# Mutating a minibinder against FabZ

A phenylalanine flanked by two arginines sits in a loop of the target, the bacterial 3-hydroxyacyl-[acyl-carrier-protein] dehydratase FabZ. An 87-residue minibinder was varied against this protein, with each mutant built on the running best and compared with it. All structures and binding effects were model predictions, and experiments might show something different.

Target sequence: MDAARLLELLPHRWPFVLIDRVDELVPGERALGRKCVTATEPWFAGHFPSRPVFPGVLMTEAFAQLACVVAMAANPDARGRDVYLLGVDKMRFRKPVVPGDVVILTVEVLAVKRGIWKFRAAATVDSQRVAEGELLATVADR

Starting binder: GFDSYLDFEDIDEYEEFRGLSPRQRRFLRRLQRNFQRQAQRLARRIRRAIRNGDFRRANILFRQYLLLFLFFESQLFYYYDIFKRSN

Folding the sequences together gives this model.
């Protein structure tokens, strides 16, 4: 799924689109996507001027956008609805992510109970784990 | 339920901070502890909102939690820059 198709599923627009492509998608179950981290991204002006590092909170948001794709693909009638990120559990940032890195992100549905979705999330750069954790989200009206 | 936190590296584990004095490290630890207290208060409010089924409020509070973390990270490296110039 390329960037143009992603924009049909997600409400986010530049500069807050954090998934460049979805390489694998099993609706309602899992997805694999990528974020190509570039030096021109606006957050590096402030994070950090002498040491550009992709912020952990934006990595978390990237996981949330990929999770949104999984949930929205499972519910074609989700127009006018959005995925609300409710929390994270055991989210760890194991290695810094820097300009030039291609981050491979995966999310997998662990459970769906009473409209609340739990995802396992993981990210790698050059096959090395850089981030991992769990997300809690719900689909609700905008 | 779901415990909402981001795992923060102990400042003593940051390689960048090994050249700081014990007094400078203590300041950064105090900064981290102040953030942790605020984050825990937000986490309790998020859990309450989820229990009440108020998912819009839970999401708003979670966004505040993420912004609090980003602000702490920015302060951490801002003061590191100052302290490195002083050493």
């Amino acid at each position: 799924m390329d960037a143009a198709r992603l924009l049909e599923l997600l409400p986010h627009r530049w500069p807050f689109v954090l998934i460049d492509r979805v390489d694998e998608l099993v609706p309602g179950e899992r997805a694999l996507g990528r974020k190509c981290v570039t030096a021109t991204e606006p957050w590096f002006a402030g994070h950090f001027p002498s040491r550009p590092v992709f912020p952990g909170v934006l990595m978390t948001e990237a996981f949330a956008q990929l999770a949104c794709v999984v949930a929205m693909a499972a519910n074609p009638d989700a127009r006018g609805r959005d995925v609300y990120l409710l929390g994270v559990d055991k989210m760890r940032f194991r290695k810094p992510v820097v300009p030039g890195d291609v981050v491979i992100l995966t999310v997998e549905v662990l459970a769906v109970k009473r409209g609340i979705w739990k995802f396992r999330a993981a990210a790698t750069v050059d096959s090395q784990r850089v981030a991992e954790g769990e997300l809690l989200a719900t689909v609700a009206d905008r | 339920g779901f415990d909402s936190y981001l795992d923060f590296e102990d400042i003593d584990e940051y390689e960048e901070f090994r050249g700081l004095s014990p007094r400078q490290r203590r300041f950064l630890r105090r900064l981290q502890r102040n953030f942790q207290r605020q984050a825990q208060r937000l986490a309790r409010r998020i859990r309450r909102a989820i229990r009440n089924g108020d998912f819009r409020r839970a999401n708003i509070l979670f966004r505040q939690y993420l912004l609090l973390f980003l602000f702490f990270e920015s302060q951490l490296f801002y003061y590191y820059d100052i302290f490195k110039r002083s050493n």

The starting design could not be placed on FabZ with confidence. Below, FabZ residues are marked as the target's, and all others belong to the binder.

## F2E+Y5S

Next to the starting design, F2E+Y5S was predicted to bind about equally well and was not kept. Two aromatic loop residues became polar, but neither design docked reliably, so there were no contacts to compare.

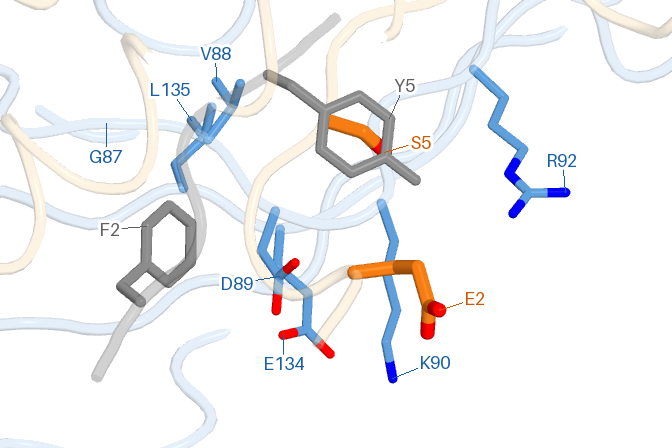
F2E and Y5S near target V88, D89 and R92, with old side chains gray, new ones orange and target residues blue. Dashes in these pictures mark polar contacts in a single prediction; some don't hold up in repeat predictions, and the text doesn't count them.

## R18E+I50L

For R18E+I50L, computed affinity held steady, and the starting design stayed. The charge reversal left loop residue E18 without a lasting target contact. In helix 1, L50 lay against target L86 and L136, a reasonable hydrophobic match that brought no evident gain.

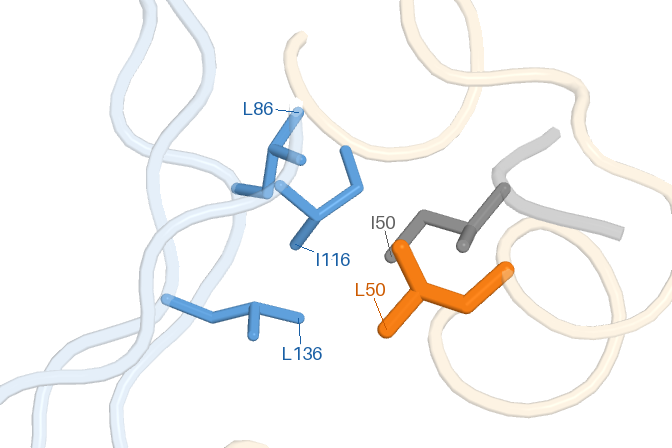
I50L beside target L86, I116 and L136.

## R63Q+D81E

The takeaway for R63Q+D81E was that predicted binding stayed level, so the pair was dropped. Helix 2 lost a positive charge and had an acid lengthened, and the binder's placement remained uncertain.

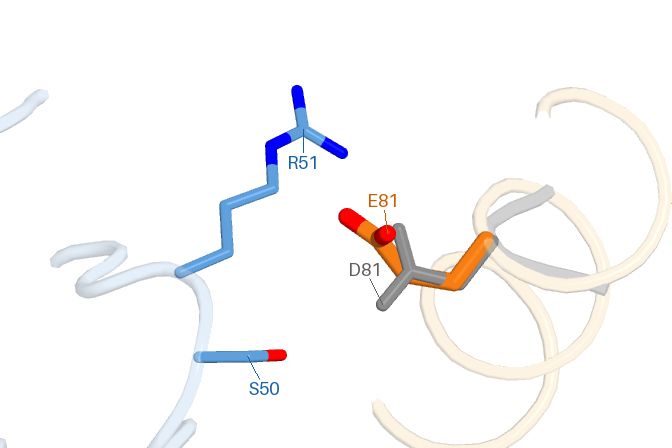
D81E near target S50 and R51, with the old binder laid onto the new pose.

## L70N

Engineered into the starting design, L70N tightened modelled binding and gave a new running best. N70, in helix 2, only grazed target H47 and V57, but the binder now had a defined position. A polar amide may have suited this spot near a histidine better than leucine did, although such light contacts did not explain the gain.

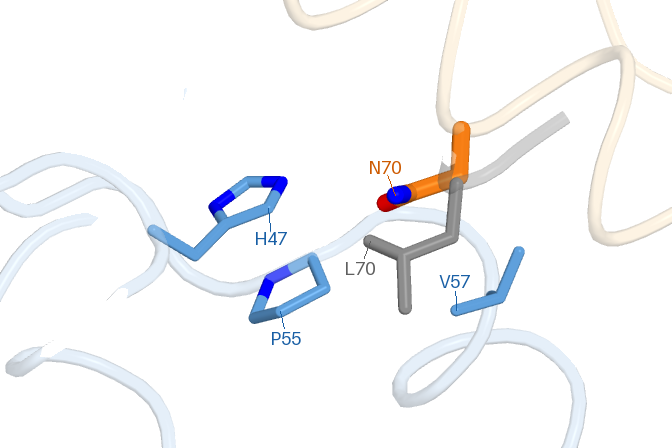
L70N beside target H47, P55 and V57.

## E73G

The modelled complex suggested that E73G greatly loosened binding, and it was rejected. E73, in helix 2, had rested on target H47 and P55 and hydrogen-bonded to target H47 and the backbone of target G56. The mutant no longer docked reliably. Glycine removes those side-chain interactions and tends to destabilize helices, and either effect could have contributed.

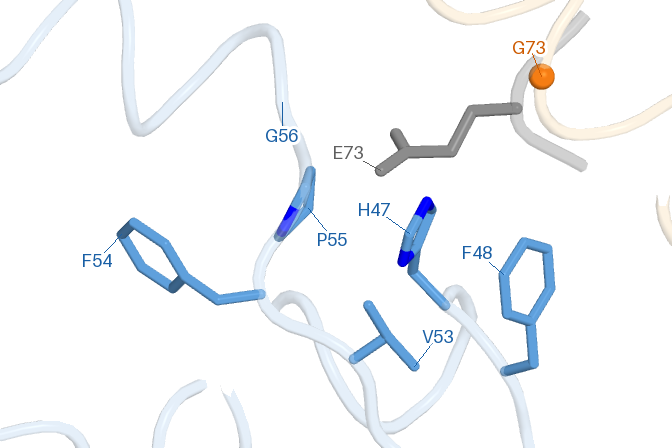
E73G beside target H47, P55 and G56.

## Y5E+Y14M

The binder with Y5E+Y14M was expected to bind about as avidly as the running best and was set aside. Y5 had made a backbone hydrogen bond with target M91. E5 extended this pairing to target V88 and K90 and added a salt bridge to target R92. Meanwhile, M14 only brushed the target's R94–P96 stretch, where Y14 had packed and hydrogen-bonded. The two loop changes may have cancelled out.

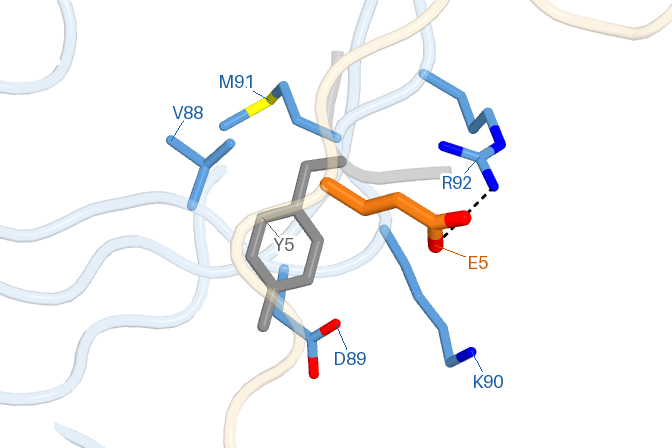
Y5E beside target V88, K90, M91 and R92.

## L67Q+S74R

Next to the running best, L67Q+S74R was predicted to bind better, and both helix 2 mutations were carried forward. Position 67 had no persistent target contact before or after. Whereas S74 had touched target F48, the longer R74 also reached target H47 and donated a hydrogen bond to the backbone of target G46.

Elsewhere, F2, Y14 and N70 gained contacts while L6, D7 and E9 lost some. Arginine's reach was a plausible cause, but neither mutation was tried alone.

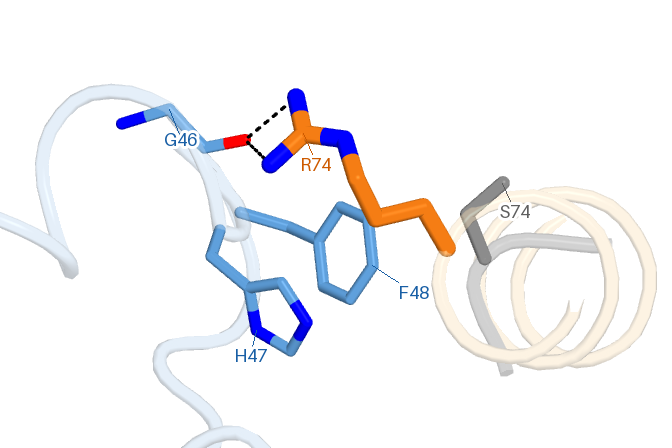
S74R beside target G46, H47 and F48.

## L6R+F62L

For L6R+F62L, computed affinity declined, and the pair was discarded. The backbone hydrogen bond between loop residue L6 and target V88 disappeared with arginine. In helix 2, F62 had covered the target strand from L85 to V88, and the smaller leucine fell short of that valine. Both positions thus let go of target V88, which may explain the decline, even though Y5 moved against it.

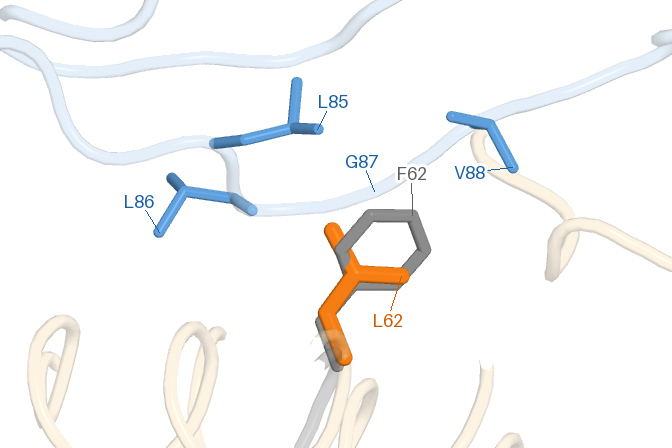
F62L beside target L85, L86, G87 and V88.

## S4D+A58D

The takeaway for S4D+A58D was that predicted binding deteriorated sharply, so neither was kept. Loop residue S4 had skimmed target V88 and D89, and A58 in helix 2 had skimmed target L86. The mutant had no dependable placement. Repulsion from target D89 and the cost of putting a charge against leucine were both possible causes.

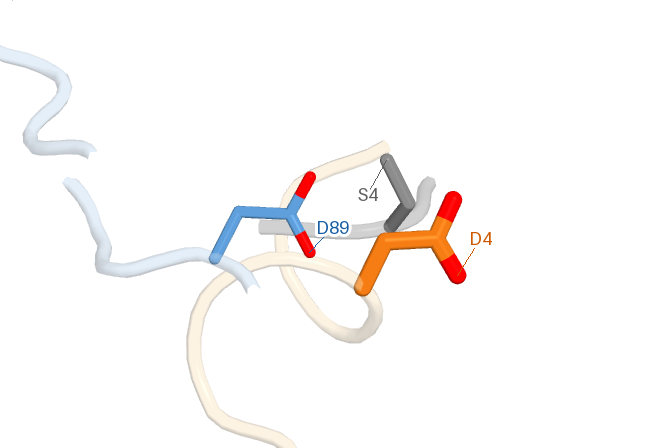
S4D near target D89, with the mutant laid onto the earlier design's pose.

## N59H

Engineered into the running best, N59H preserved modelled binding and was not adopted here. Like asparagine, histidine at this helix 2 position leaned on target Y84 and hydrogen-bonded to the backbone of target L85, apparently filling the same role. Y14 and E73 gained some packing, while F2 lost touch with target I116.

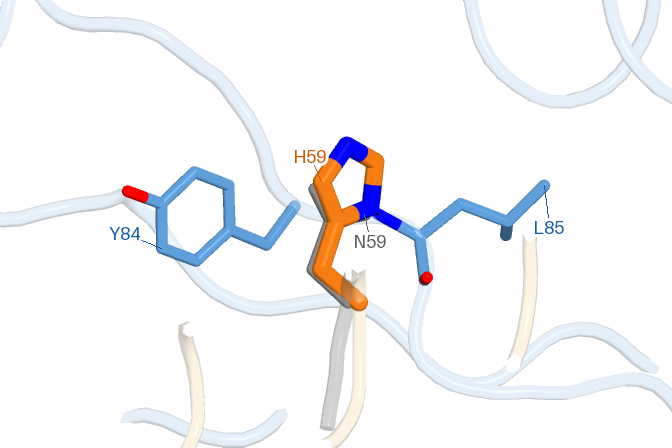
N59H beside target Y84 and L85.

## I50F+L66F

The model suggested that I50F+L66F loosened binding severely, and the pair was rejected. I50 had lightly touched target L86 and L136, while L66 in helix 2 had sat against target V57 and T60. With both enlarged, the binder had no clear position. The side chains were still hydrophobic, so the bulk or shape of one or both rings was the likelier problem.

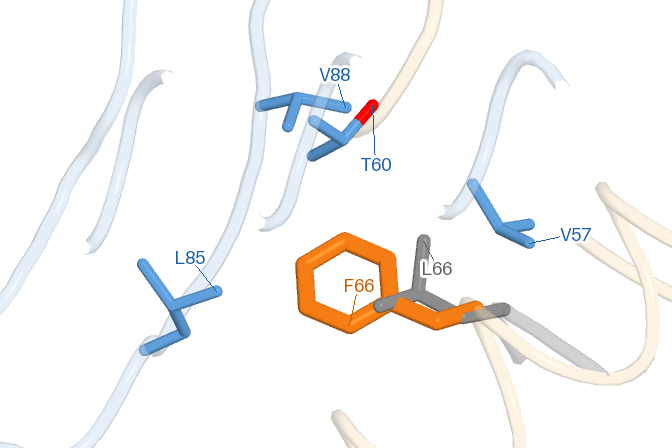
L66F near target V57, T60, L85 and V88, with the mutant laid onto the earlier design's pose.

## F55Y

The binder with F55Y was expected to bind about as avidly as the running best, so F55 stayed. Either ring at this helix 2 position covered target L86, I116 and T138. The added hydroxyl found no hydrogen bond with the target, suggesting that the ring did the work.

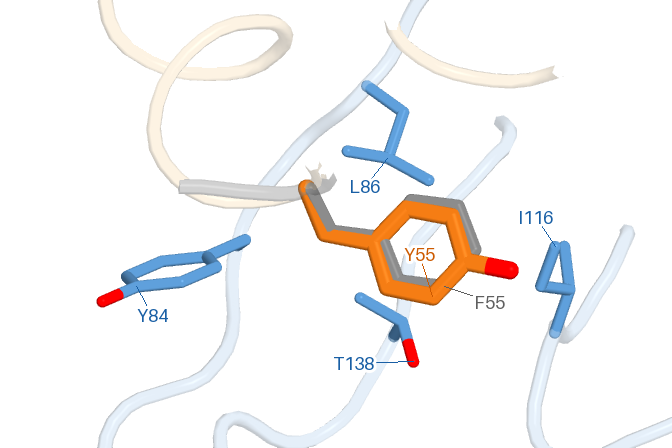
F55Y beside target Y84, L86, I116 and T138.

## N70F+D81E

Next to the running best, N70F+D81E was predicted to bind worse and was dropped. F70 kept asparagine's contact with target V57 and added target H47. Further along helix 2, E81 hydrogen-bonded to target S50, which D81 had only grazed. However, Y14 lost its packing against target F93 and R94, and R74 came away from target H47. The large ring may have displaced its neighbours, but its effect was not separated from that of D81E.

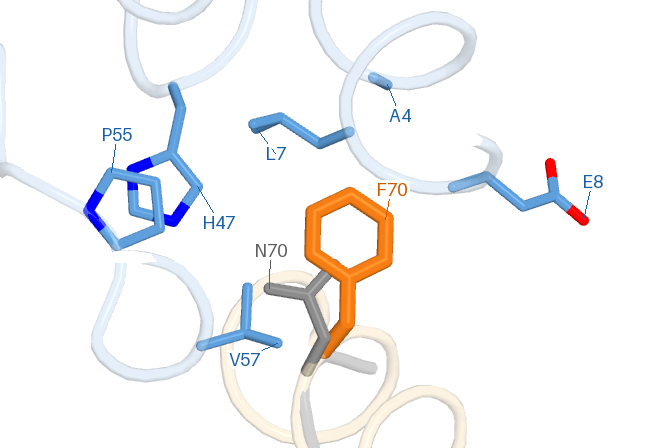
N70F beside target H47, P55 and V57.

## E9Y+E16D

For E9Y+E16D, computed affinity improved, and both loop mutations joined the running best. Position 9 traded a salt bridge with target R92 for packing against target F93, the phenylalanine between the arginines. D16 retained glutamate's salt bridge to target R51 and its contact with target P96.

F8 also gained a backbone hydrogen bond with target F93, although F77 left target V53 and P96. An aromatic partner for target F93 may have seated the loop better, but the shorter acid could also have helped.

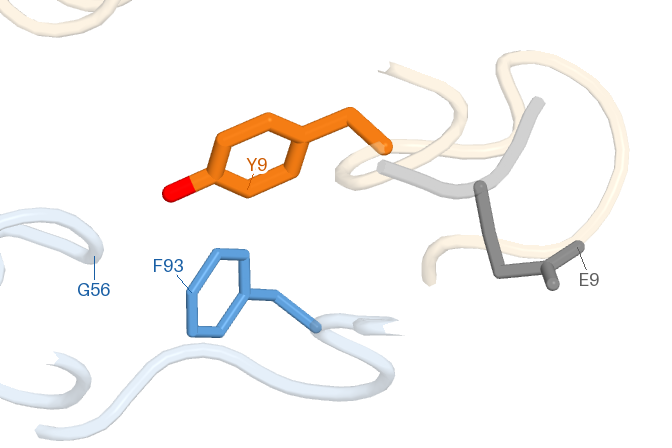
E9Y near target G56 and F93, with the old binder laid onto the new pose.

## D3N+N59H

The takeaway for D3N+N59H was that predicted binding improved, and both were carried forward. Loop residue D3 had made only glancing contact with target V88 and D89, whereas N3 hydrogen-bonded to the backbone of target V88 through both main chain and side chain. H59 kept asparagine's contacts and added packing against target L85, and F55 reached target Y84.

N59H alone had been neutral, which pointed to D3N, perhaps because it removed a negative charge near target D89. That comparison used an earlier design, however, so a joint effect remained possible.

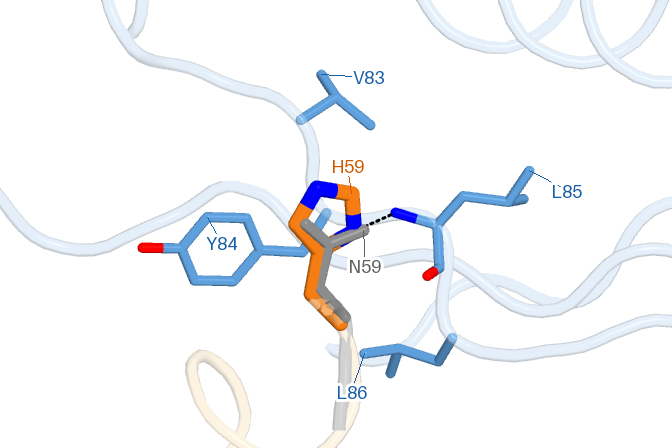
N59H beside target V83, Y84, L85 and L86.

## F8Q+N70H

Engineered into the running best, F8Q+N70H left modelled binding much the same and was not kept. Loop residue Q8 lost the ring's contact with target V88 but still lay against target M91 and F93, with the backbone hydrogen bond intact. H70 touched target P55 as well as V57. Elsewhere, F55 and D81 gave up contacts at no evident net cost.

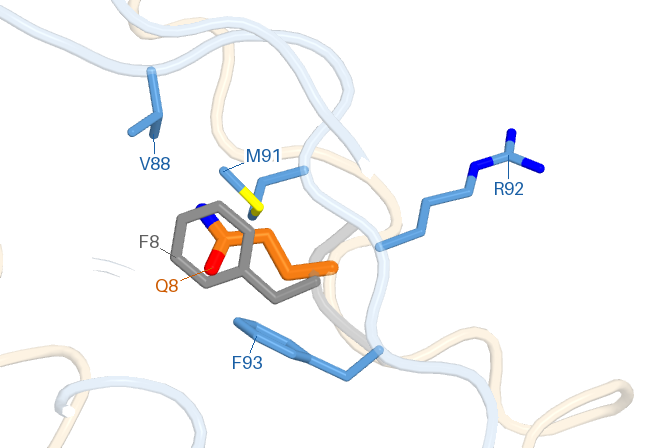
F8Q beside target V88, M91, R92 and F93.

## N70H

The modelled complex suggested that N70H alone made little difference to binding, and N70 stayed. Histidine met target V57 as asparagine had, although D10 lost its salt bridge to target R92. Together with the leucine and phenylalanine results, this was consistent with a preference for polar side chains at position 70.

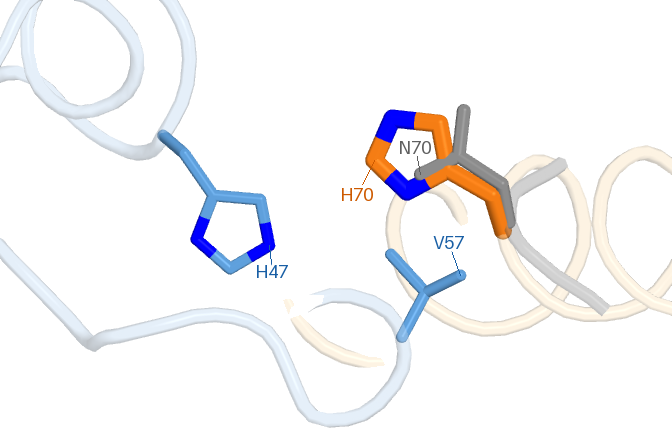
N70H beside target H47 and V57.

## F8Q

The binder with F8Q alone was expected to bind about as avidly as the running best and was set aside. Glutamine again lost target V88 while keeping the packing against target M91 and F93 and the backbone bond to the latter. The ring therefore seemed dispensable. A few contacts lapsed elsewhere, and K84 approached the like-charged target R51, without a clear penalty.

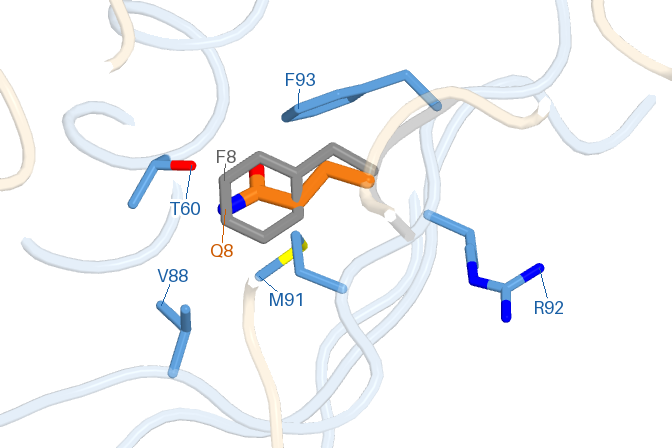
F8Q beside target T60, V88, M91 and F93.

## F8Q+Q67L

Next to the running best, F8Q+Q67L was predicted to bind about equally well and was not adopted. Q8 behaved as before, and position 67 again had no stable target contact. S4 and D7 gained interactions while F55 and D81 lost some. Restoring leucine at no apparent cost hinted that S74R had mattered more in the L67Q+S74R pair.

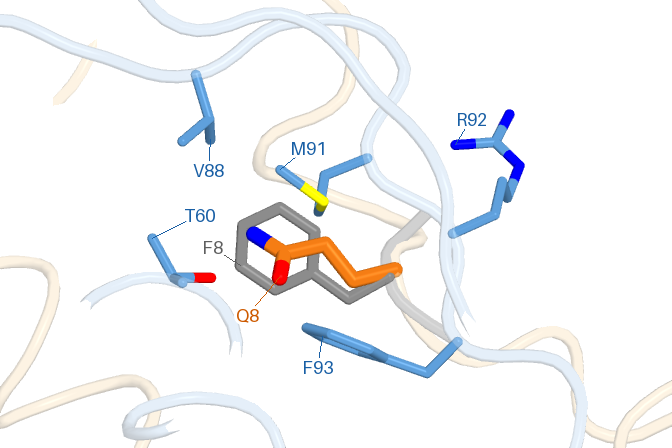
F8Q near target V88, M91, R92 and F93.

## The resulting design

The overall best was the mutant made by adding D3N+N59H, which carried D3N+E9Y+E16D+N59H+L67Q+N70 in place of L70+S74R. It was predicted to bind far better than the starting design, with a confidently modelled interface.

Final binder: GFNSYLDFYDIDEYEDFRGLSPRQRRFLRRLQRNFQRQAQRLARRIRRAIRNGDFRRAHILFRQYLQLFNFFERQLFYYYDIFKRSN

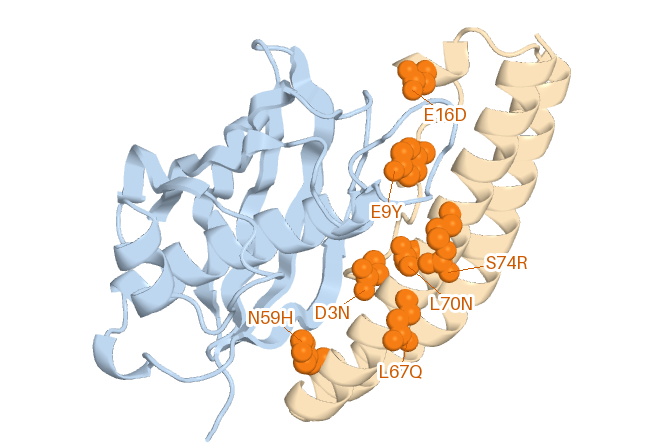
The whole final complex, with the target pale blue, the binder pale orange and side chains that differ from the start as orange spheres.

## What this target wants from a binder

The predictions favored a binder loop that paired with the target's backbone, through N3 at target V88, F8 at target F93 and E15 at target R94. A neutral amide suited position 3, and position 8 accepted glutamine as well as phenylalanine. Aromatic Y9 and Y14 gathered around target F93, while F2 spread across neighbouring strands. The acids D10, E15 and D16 matched target R92, K95 and R51, respectively.

Along helix 2, the favored design put rings at 55 and 62 against the strand around target L86, a hydrogen-bonding histidine at 59, and leucine at 66 against target V57. Position 70 did best with asparagine or histidine. Glutamate at 73, bonded to the backbone of target G56 and V57, had the clearest support from a single mutation. Arginine at 74 came with a predicted gain, though it held no steady contact in the final complex.

The predictions argued most strongly against glycine at 73, the paired acids at 4 and 58, and the paired phenylalanines at 50 and 66. L6R+F62L and N70F+D81E were also disfavored. New local contacts did not ensure better predicted binding, particularly when others were lost elsewhere in the interface.